Q: The target is a SLAP domain-containing protein from Bacillaceae, and its site mixes tryptophans and aliphatic side chains with serines, charged groups and backbone. How can a 63-residue minibinder cover the greasy parts while satisfying the polar ones?

Target: MQQLQFEASWQKSLSAKDRDLIETIFNETRYSGDFPVVFSSIREAINYKKDLLITVLVHNFSSSPLTFENIRLVYLNGQDVLADYTFTLPALIIPPYTSMPWTLIFPEGSYTAATSPLKGRLEIHD

Starting binder: GSDLYVSNGTLRLLLEAEVEKDGVKTSVQLQYEIGDADDLNDITDEQRKTIAKYEQEFEELIQ

Co-folded model of the target and the binder:
Amino acid sequence: MQQLQFEASWQKSLSAKDRDLIETIFNETRYSGDFPVVFSSIREAINYKKDLLITVLVHNFSSSPLTFENIRLVYLNGQDVLADYTFTLPALIIPPYTSMPWTLIFPEGSYTAATSPLKGRLEIHD
Amino acid sequence: GSDLYVSNGTLRLLLEAEVEKDGVKTSVQLQYEIGDADDLNDITDEQRKTIAKYEQEFEELIQ
């Protein structure tokens, strides 16, 4: 049975409103059986430094812990690549059958500056 | 690092760092909702004080 977990710093800082939103997204998510790792969008923004911040609920539907080492993430709208960056997140370990929220930071230069507002989906690409 | 941004009329502060204890690296992401704002030019003095407080607490946390 899939679980929703929050990393300790998220638990400490997360507002009640955002916790309710994430719980709603989790409870509405259905596993199709097609992919072991799926992302649900929570929010997106461009910060003062021109980094693209993509906040997602990361679903590990597999029986193995999910780690992020040299994992290429592509942010897409239809077939259009909006962002493309390879992440190594050594402290993020998502247990089997567990969903966890996280913010992925795409630095300036790794996304298309002409795209705004962003309404995309995140995918792992090889 | 400290990332201040507005999303859907809400001013937010992301504080993130990598912390190492006993050879184990941990990623920290604190996600604070500061208040209502249309953009970064409309941050009130009260909001600036709250941001500074969270940033100070974060520096103590990651030491």

A: Mutating the binder offers clues, with each design compared against the best design so far. All structures and binding effects here are computed, and would take experiments to confirm.

Q: Binder Arg12 forms a salt bridge with target Asp18, near Lys17 and Arg43. Binder Gln29 lies against target Trp10, Trp102 and Thr103, hydrogen bonding to Ser9, Trp10 and the Thr103 backbone. Would R12M with Q29L bind more weakly or more strongly?

A: Far more weakly, the predictions say. No reliable bound arrangement emerges. Lost polar bonds may be responsible, but the two mutations cannot be separated.

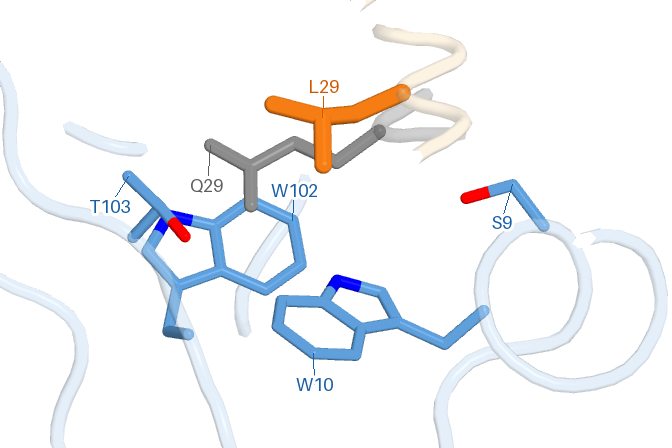
Q29L beside target Ser9, Trp10, Trp102 and Thr103, with the old side chain gray, the new one orange and target residues blue. These views use one predicted model apiece and draw its polar contacts as dashes; the description keeps to bonds found in a majority of the models.

Q: Binder Asp3 hydrogen bonds to target Asn47 near Asp51, and binder Glu16 touches target Ile105. With D3S and E16N as the only differences, would binding remain the same?

A: No, it is predicted to increase, and both are carried forward. Ser3 and Asn16 keep those contacts, while binder Leu14 gains target Leu53 and Ile105. Removing negative charge near an aspartate and an isoleucine plausibly helps, though neither mutation earns sole credit.

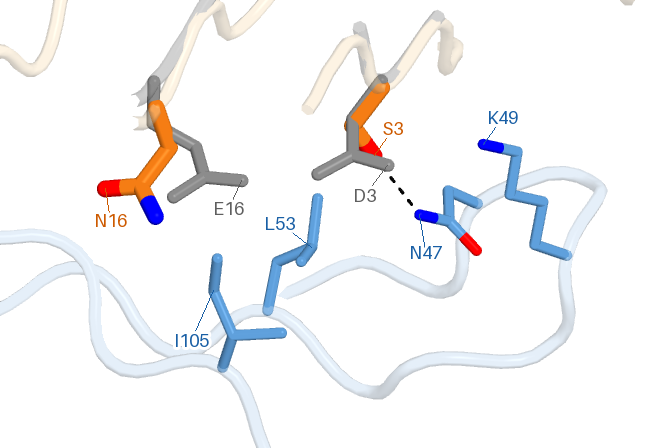
D3S and E16N with target Asn47, Lys49, Leu53 and Ile105.

Q: Binder Thr10 grazes target Lys17, and binder Gln29 still has its hydrogen bonds. What happens to binding with T10N and Q29I?

A: It is expected to drop sharply, and the binder cannot be placed with confidence. Isoleucine's lack of an amide seems a likelier cause than the peripheral change.

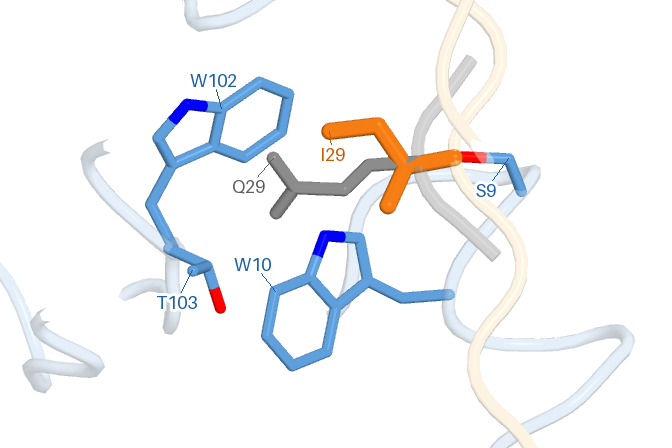
Q29I with target Ser9, Trp10, Trp102 and Thr103.

Q: Binder Asn16 rests on target Ile105. Will the target be bound less tightly after N16I?

A: Yes, less tightly, as modelled. Ile16 still meets Ile105, but binder Leu14 loses target Leu53 and Ile105, and binder Glu18 loses target Pro90. Pairing two greasy side chains apparently guarantees nothing.

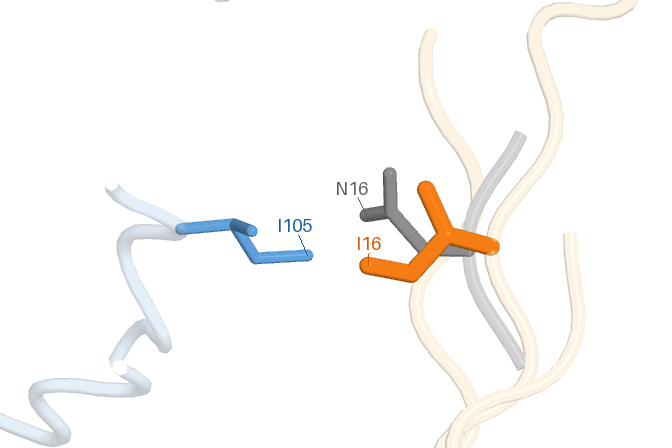
N16I with target Ile105.

Q: Binder Arg12 pairs with target Asp18, and binder Gln29 bonds to target Trp10 and Thr103. Is R12H with Q29V a neutral change?

A: No, it is predicted to be very detrimental, leaving no trustworthy complex to inspect. Mostly uncharged histidine is probably a poor salt-bridge partner, and valine's side chain cannot hydrogen bond.

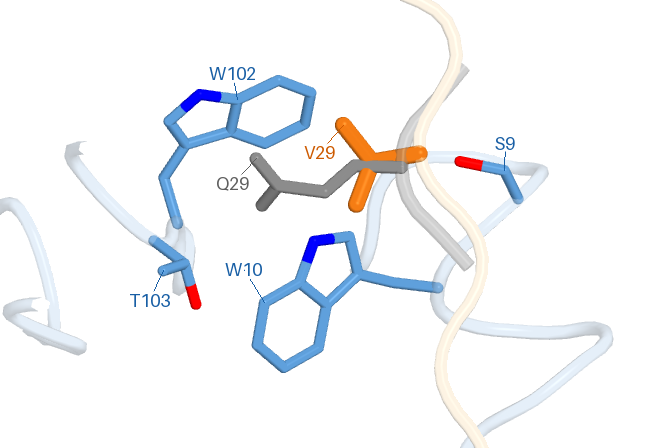
Q29V, laid onto the earlier design's pose, with target Ser9, Trp10, Trp102 and Thr103.

Q: Binder Ser7 touches target Arg43, and binder Ser27 touches target Trp102. With S7Y and S27L, is binding tightened or loosened?

A: Tightened, by the look of the model, making this the best design so far. Tyr7 stays against Arg43, while Leu27, on the third strand, reaches target Ala91 and Leu92 as well as Trp102. Covering that hydrophobic patch may explain the gain, though Tyr7 could contribute. The neighbouring contacts lost with N16I vanish here too, so they hardly explain that earlier decline alone.

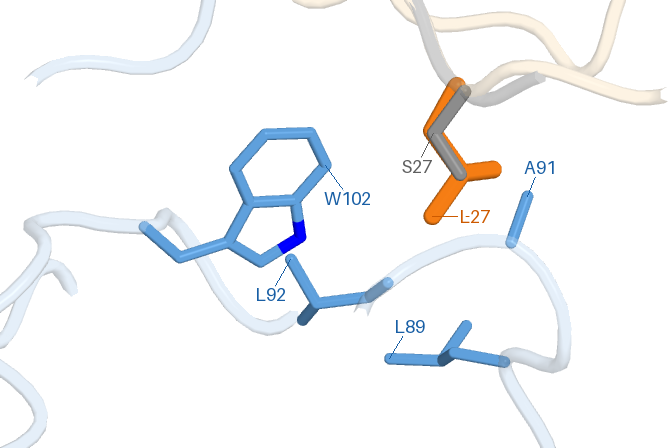
S27L with target Leu89, Ala91, Leu92 and Trp102.

Q: Binder Asn16 contacts target Ile105, and binder Gln29 bridges target Trp10 and Thr103. Would N16T with Q29M bind more weakly or more strongly?

A: Much more weakly, by prediction. Thr16 has no stable contact. Met29 keeps the backbone bond to target Ser9 and fits against Trp10, Trp102 and Thr103, but both side-chain hydrogen bonds disappear. Packing seemingly cannot replace them.

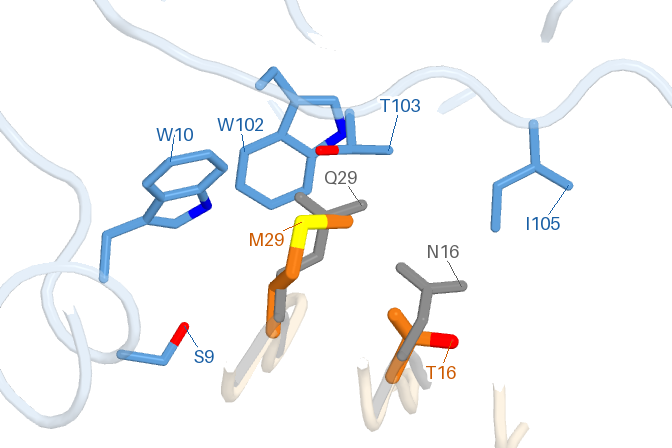
Q29M and N16T with target Ser9, Trp10, Trp102, Thr103 and Ile105.

Q: Leu14, on the binder's second strand, now touches only target Thr103. What happens to binding with L14F?

A: Predicted binding goes up, and the mutation is kept. Phe14 spans target Leu53, Thr103 and Ile105, and binder Gln29 regains packing against target Trp10. The larger ring probably covers this mostly nonpolar strand surface better.

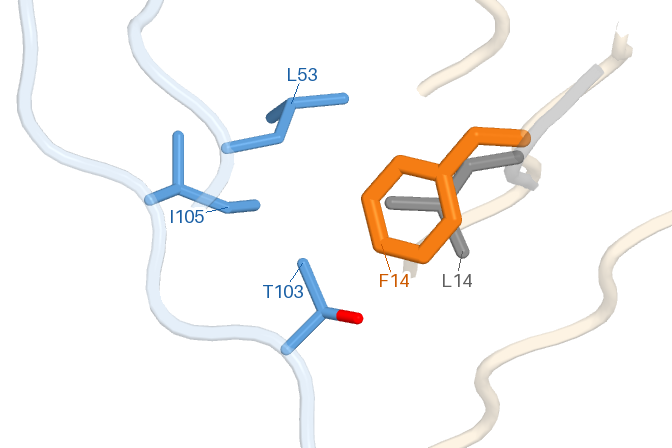
L14F with target Leu53, Thr103 and Ile105.

Q: Binder Asn16 sits on target Ile105, and binder Tyr32 on target Ser13. Will the target be held less tightly after N16Q and Y32D?

A: Yes, far less tightly in the prediction. Both new residues only brush the target. Binder Leu27 also loses target Leu92, and binder Leu30 loses target Ser9 and Lys12, suggesting that the third strand sits less snugly.

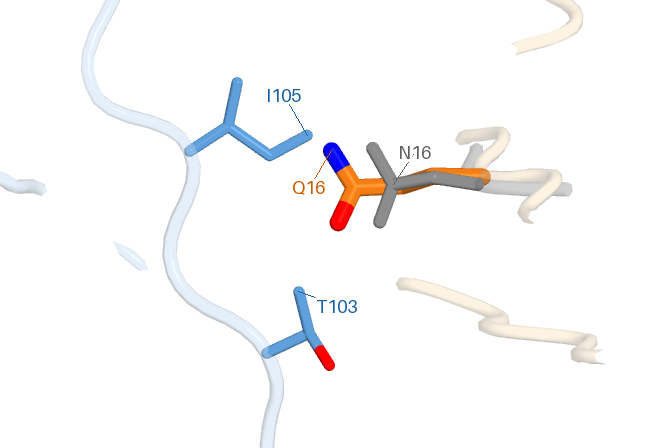
N16Q with target Thr103 and Ile105.

Q: Binder Phe14 covers target Leu53, Thr103 and Ile105, and binder Val28 meets target Ser9. Is F14T with V28N neutral for binding?

A: No, the computed effect is strongly detrimental. Thr14 scarcely reaches Leu53, and Asn28 scarcely reaches Ser9. Polar contacts gained elsewhere do not compensate. This fits a need for bulk at binder position 14, although V28N may share the blame.

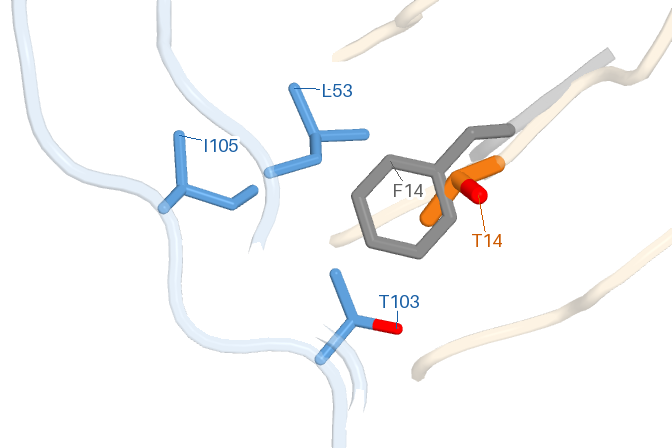
F14T with target Leu53, Thr103 and Ile105.

Q: The amide of binder Gln29 bonds to target Trp10 and the Thr103 backbone. With Q29M alone, is binding tightened or loosened?

A: Greatly loosened, as predicted, with no dependable bound structure. This design isolates position 29. Methionine is about glutamine's size, so the missing amide is the likely cause.

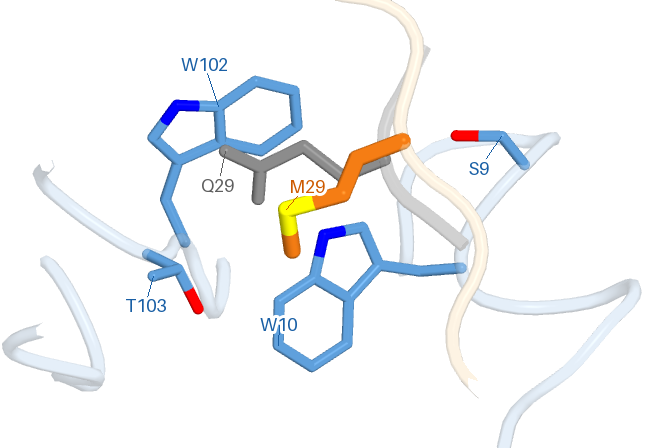
Q29M, laid onto the earlier design's pose, with target Ser9, Trp10, Trp102 and Thr103.

Q: Binder Asn16 touches target Ile105, while binder Glu18 skims target Pro90 and Ala91. Would N16Y with E18Y bind more weakly or more strongly?

A: Far more weakly, according to the model. Tyr16 contacts Ile105 and Tyr18 contacts Pro90, but binder Leu27 loses target Ala91 and Leu92, and binder Ser2 loses its backbone bond to target Lys49. The rings may push other parts of the binder away.

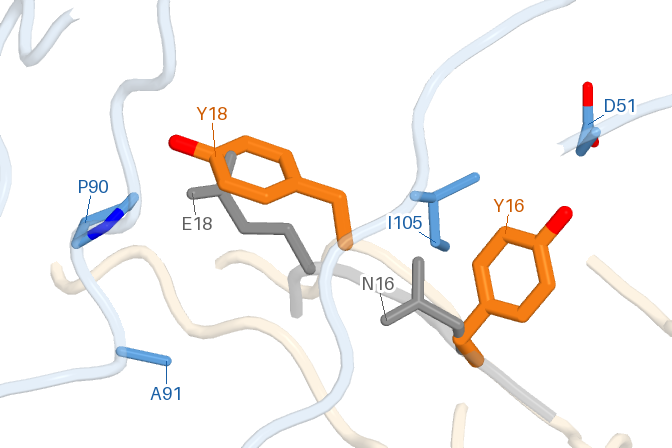
E18Y and N16Y with target Asp51, Pro90, Ala91 and Ile105.

Q: Binder Tyr5 lies across target Ala45, Asn47 and Leu53. Binder Gln31 touches target Trp10 and hydrogen bonds to Ser13. If Y5W and Q31W were the only differences, would binding remain the same?

A: No, it is expected to decrease greatly. Trp31 adds contacts with target Leu53 and Thr103, but Trp5 keeps only Ala45, and binder Ser2 and Leu4 lose backbone bonds to target Lys49 and Tyr48. The added bulk may pry the first strand loose.

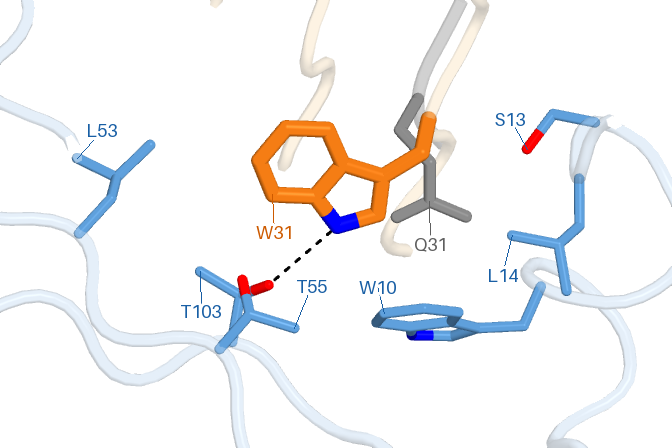
Q31W with target Trp10, Ser13, Leu14, Leu53, Thr55 and Thr103.

Q: Binder Ser3 hydrogen bonds to target Asn47, and binder Gln29 to target Ser9, Trp10 and Thr103. What happens with S3E and Q29F?

A: Modelled binding falls steeply, and the binder's placement becomes uncertain. Phenylalanine lacks the amide, and glutamate may restore repulsion from target Asp51.

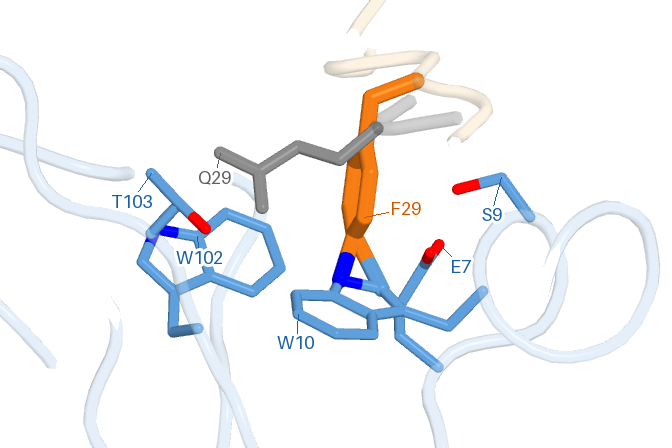
Q29F with target Glu7, Ser9, Trp10, Trp102 and Thr103.

Q: Binder Lys25 just reaches target Ala91, while binder Gln29 nestles among target Trp10, Trp102 and Thr103. Will binding be less tight after K25E and Q29M?

A: Yes, it is predicted to be much less tight. Glu25 remains peripheral, and binder Asn16 loses target Ile105. Met29 occupies glutamine's place without its side-chain hydrogen bonds, probably the main cost again.

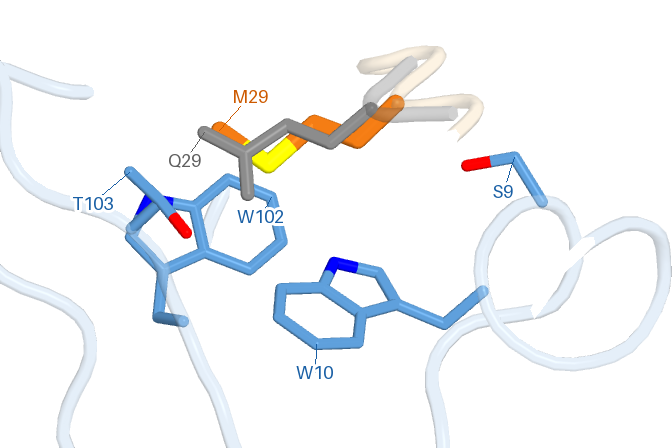
Q29M with target Ser9, Trp10, Trp102 and Thr103.

Q: Binder Glu20 has no lasting target contact, while binder Leu30 lies on the target helix at Ser9, Lys12 and Ser13. Is E20I with L30S neutral?

A: No, it is computed to be detrimental. Ile20 also makes no lasting contact, and Ser30 only grazes Ser9 and Ser13. Serine is probably too short to cover the helix, though its effect is not isolated.

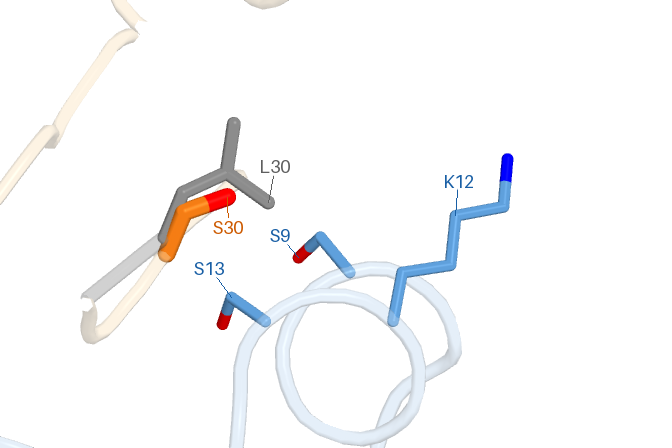
L30S with target Ser9, Lys12 and Ser13.

Q: Which design is best overall?

A: The one carrying D3S, S7Y, L14F, E16N and S27L. It is predicted to bind far better than the start, with a confidently modelled interface.

Its sequence: GSSLYVYNGTLRLFLNAEVEKDGVKTLVQLQYEIGDADDLNDITDEQRKTIAKYEQEFEELIQ

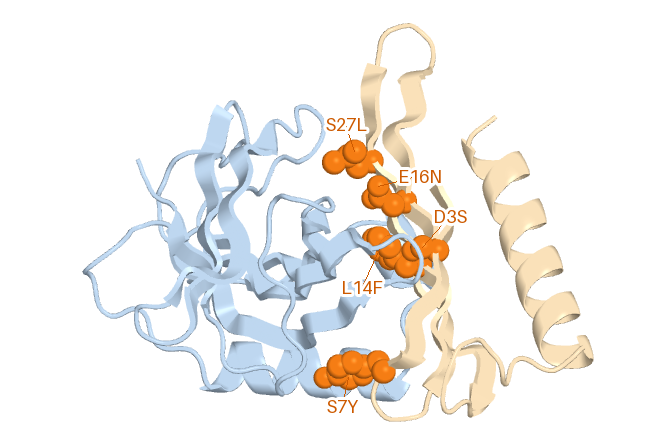
The whole final complex, target pale blue and binder pale orange, with side chains that differ from the start as orange spheres.

Q: What does this target want from a binder?

A: The predictions favor a polar anchor surrounded by fitted hydrophobic packing. The anchor is binder Gln29, bonded to target Trp10 and the Thr103 backbone; every design replacing it fares far worse. Binder position 14 does best with phenylalanine over target Leu53, Thr103 and Ile105.

Less certainly, since the mutations come in pairs, they favor binder Leu27 on the target's Ala91, Leu92 and Trp102 patch, binder Leu30 against the helix, and small, uncharged Ser3 and Asn16 in the binder. The best design also has binder Tyr7 against target Arg43, and retains the salt bridge from binder Arg12 and the first strand's backbone bonds.

On the binder, they argue against nonpolar replacements for Gln29, isoleucine at 16, shrinking 14 or 30, and paired large rings at 5 and 31 or 16 and 18, which gain local contacts while losing others across the interface.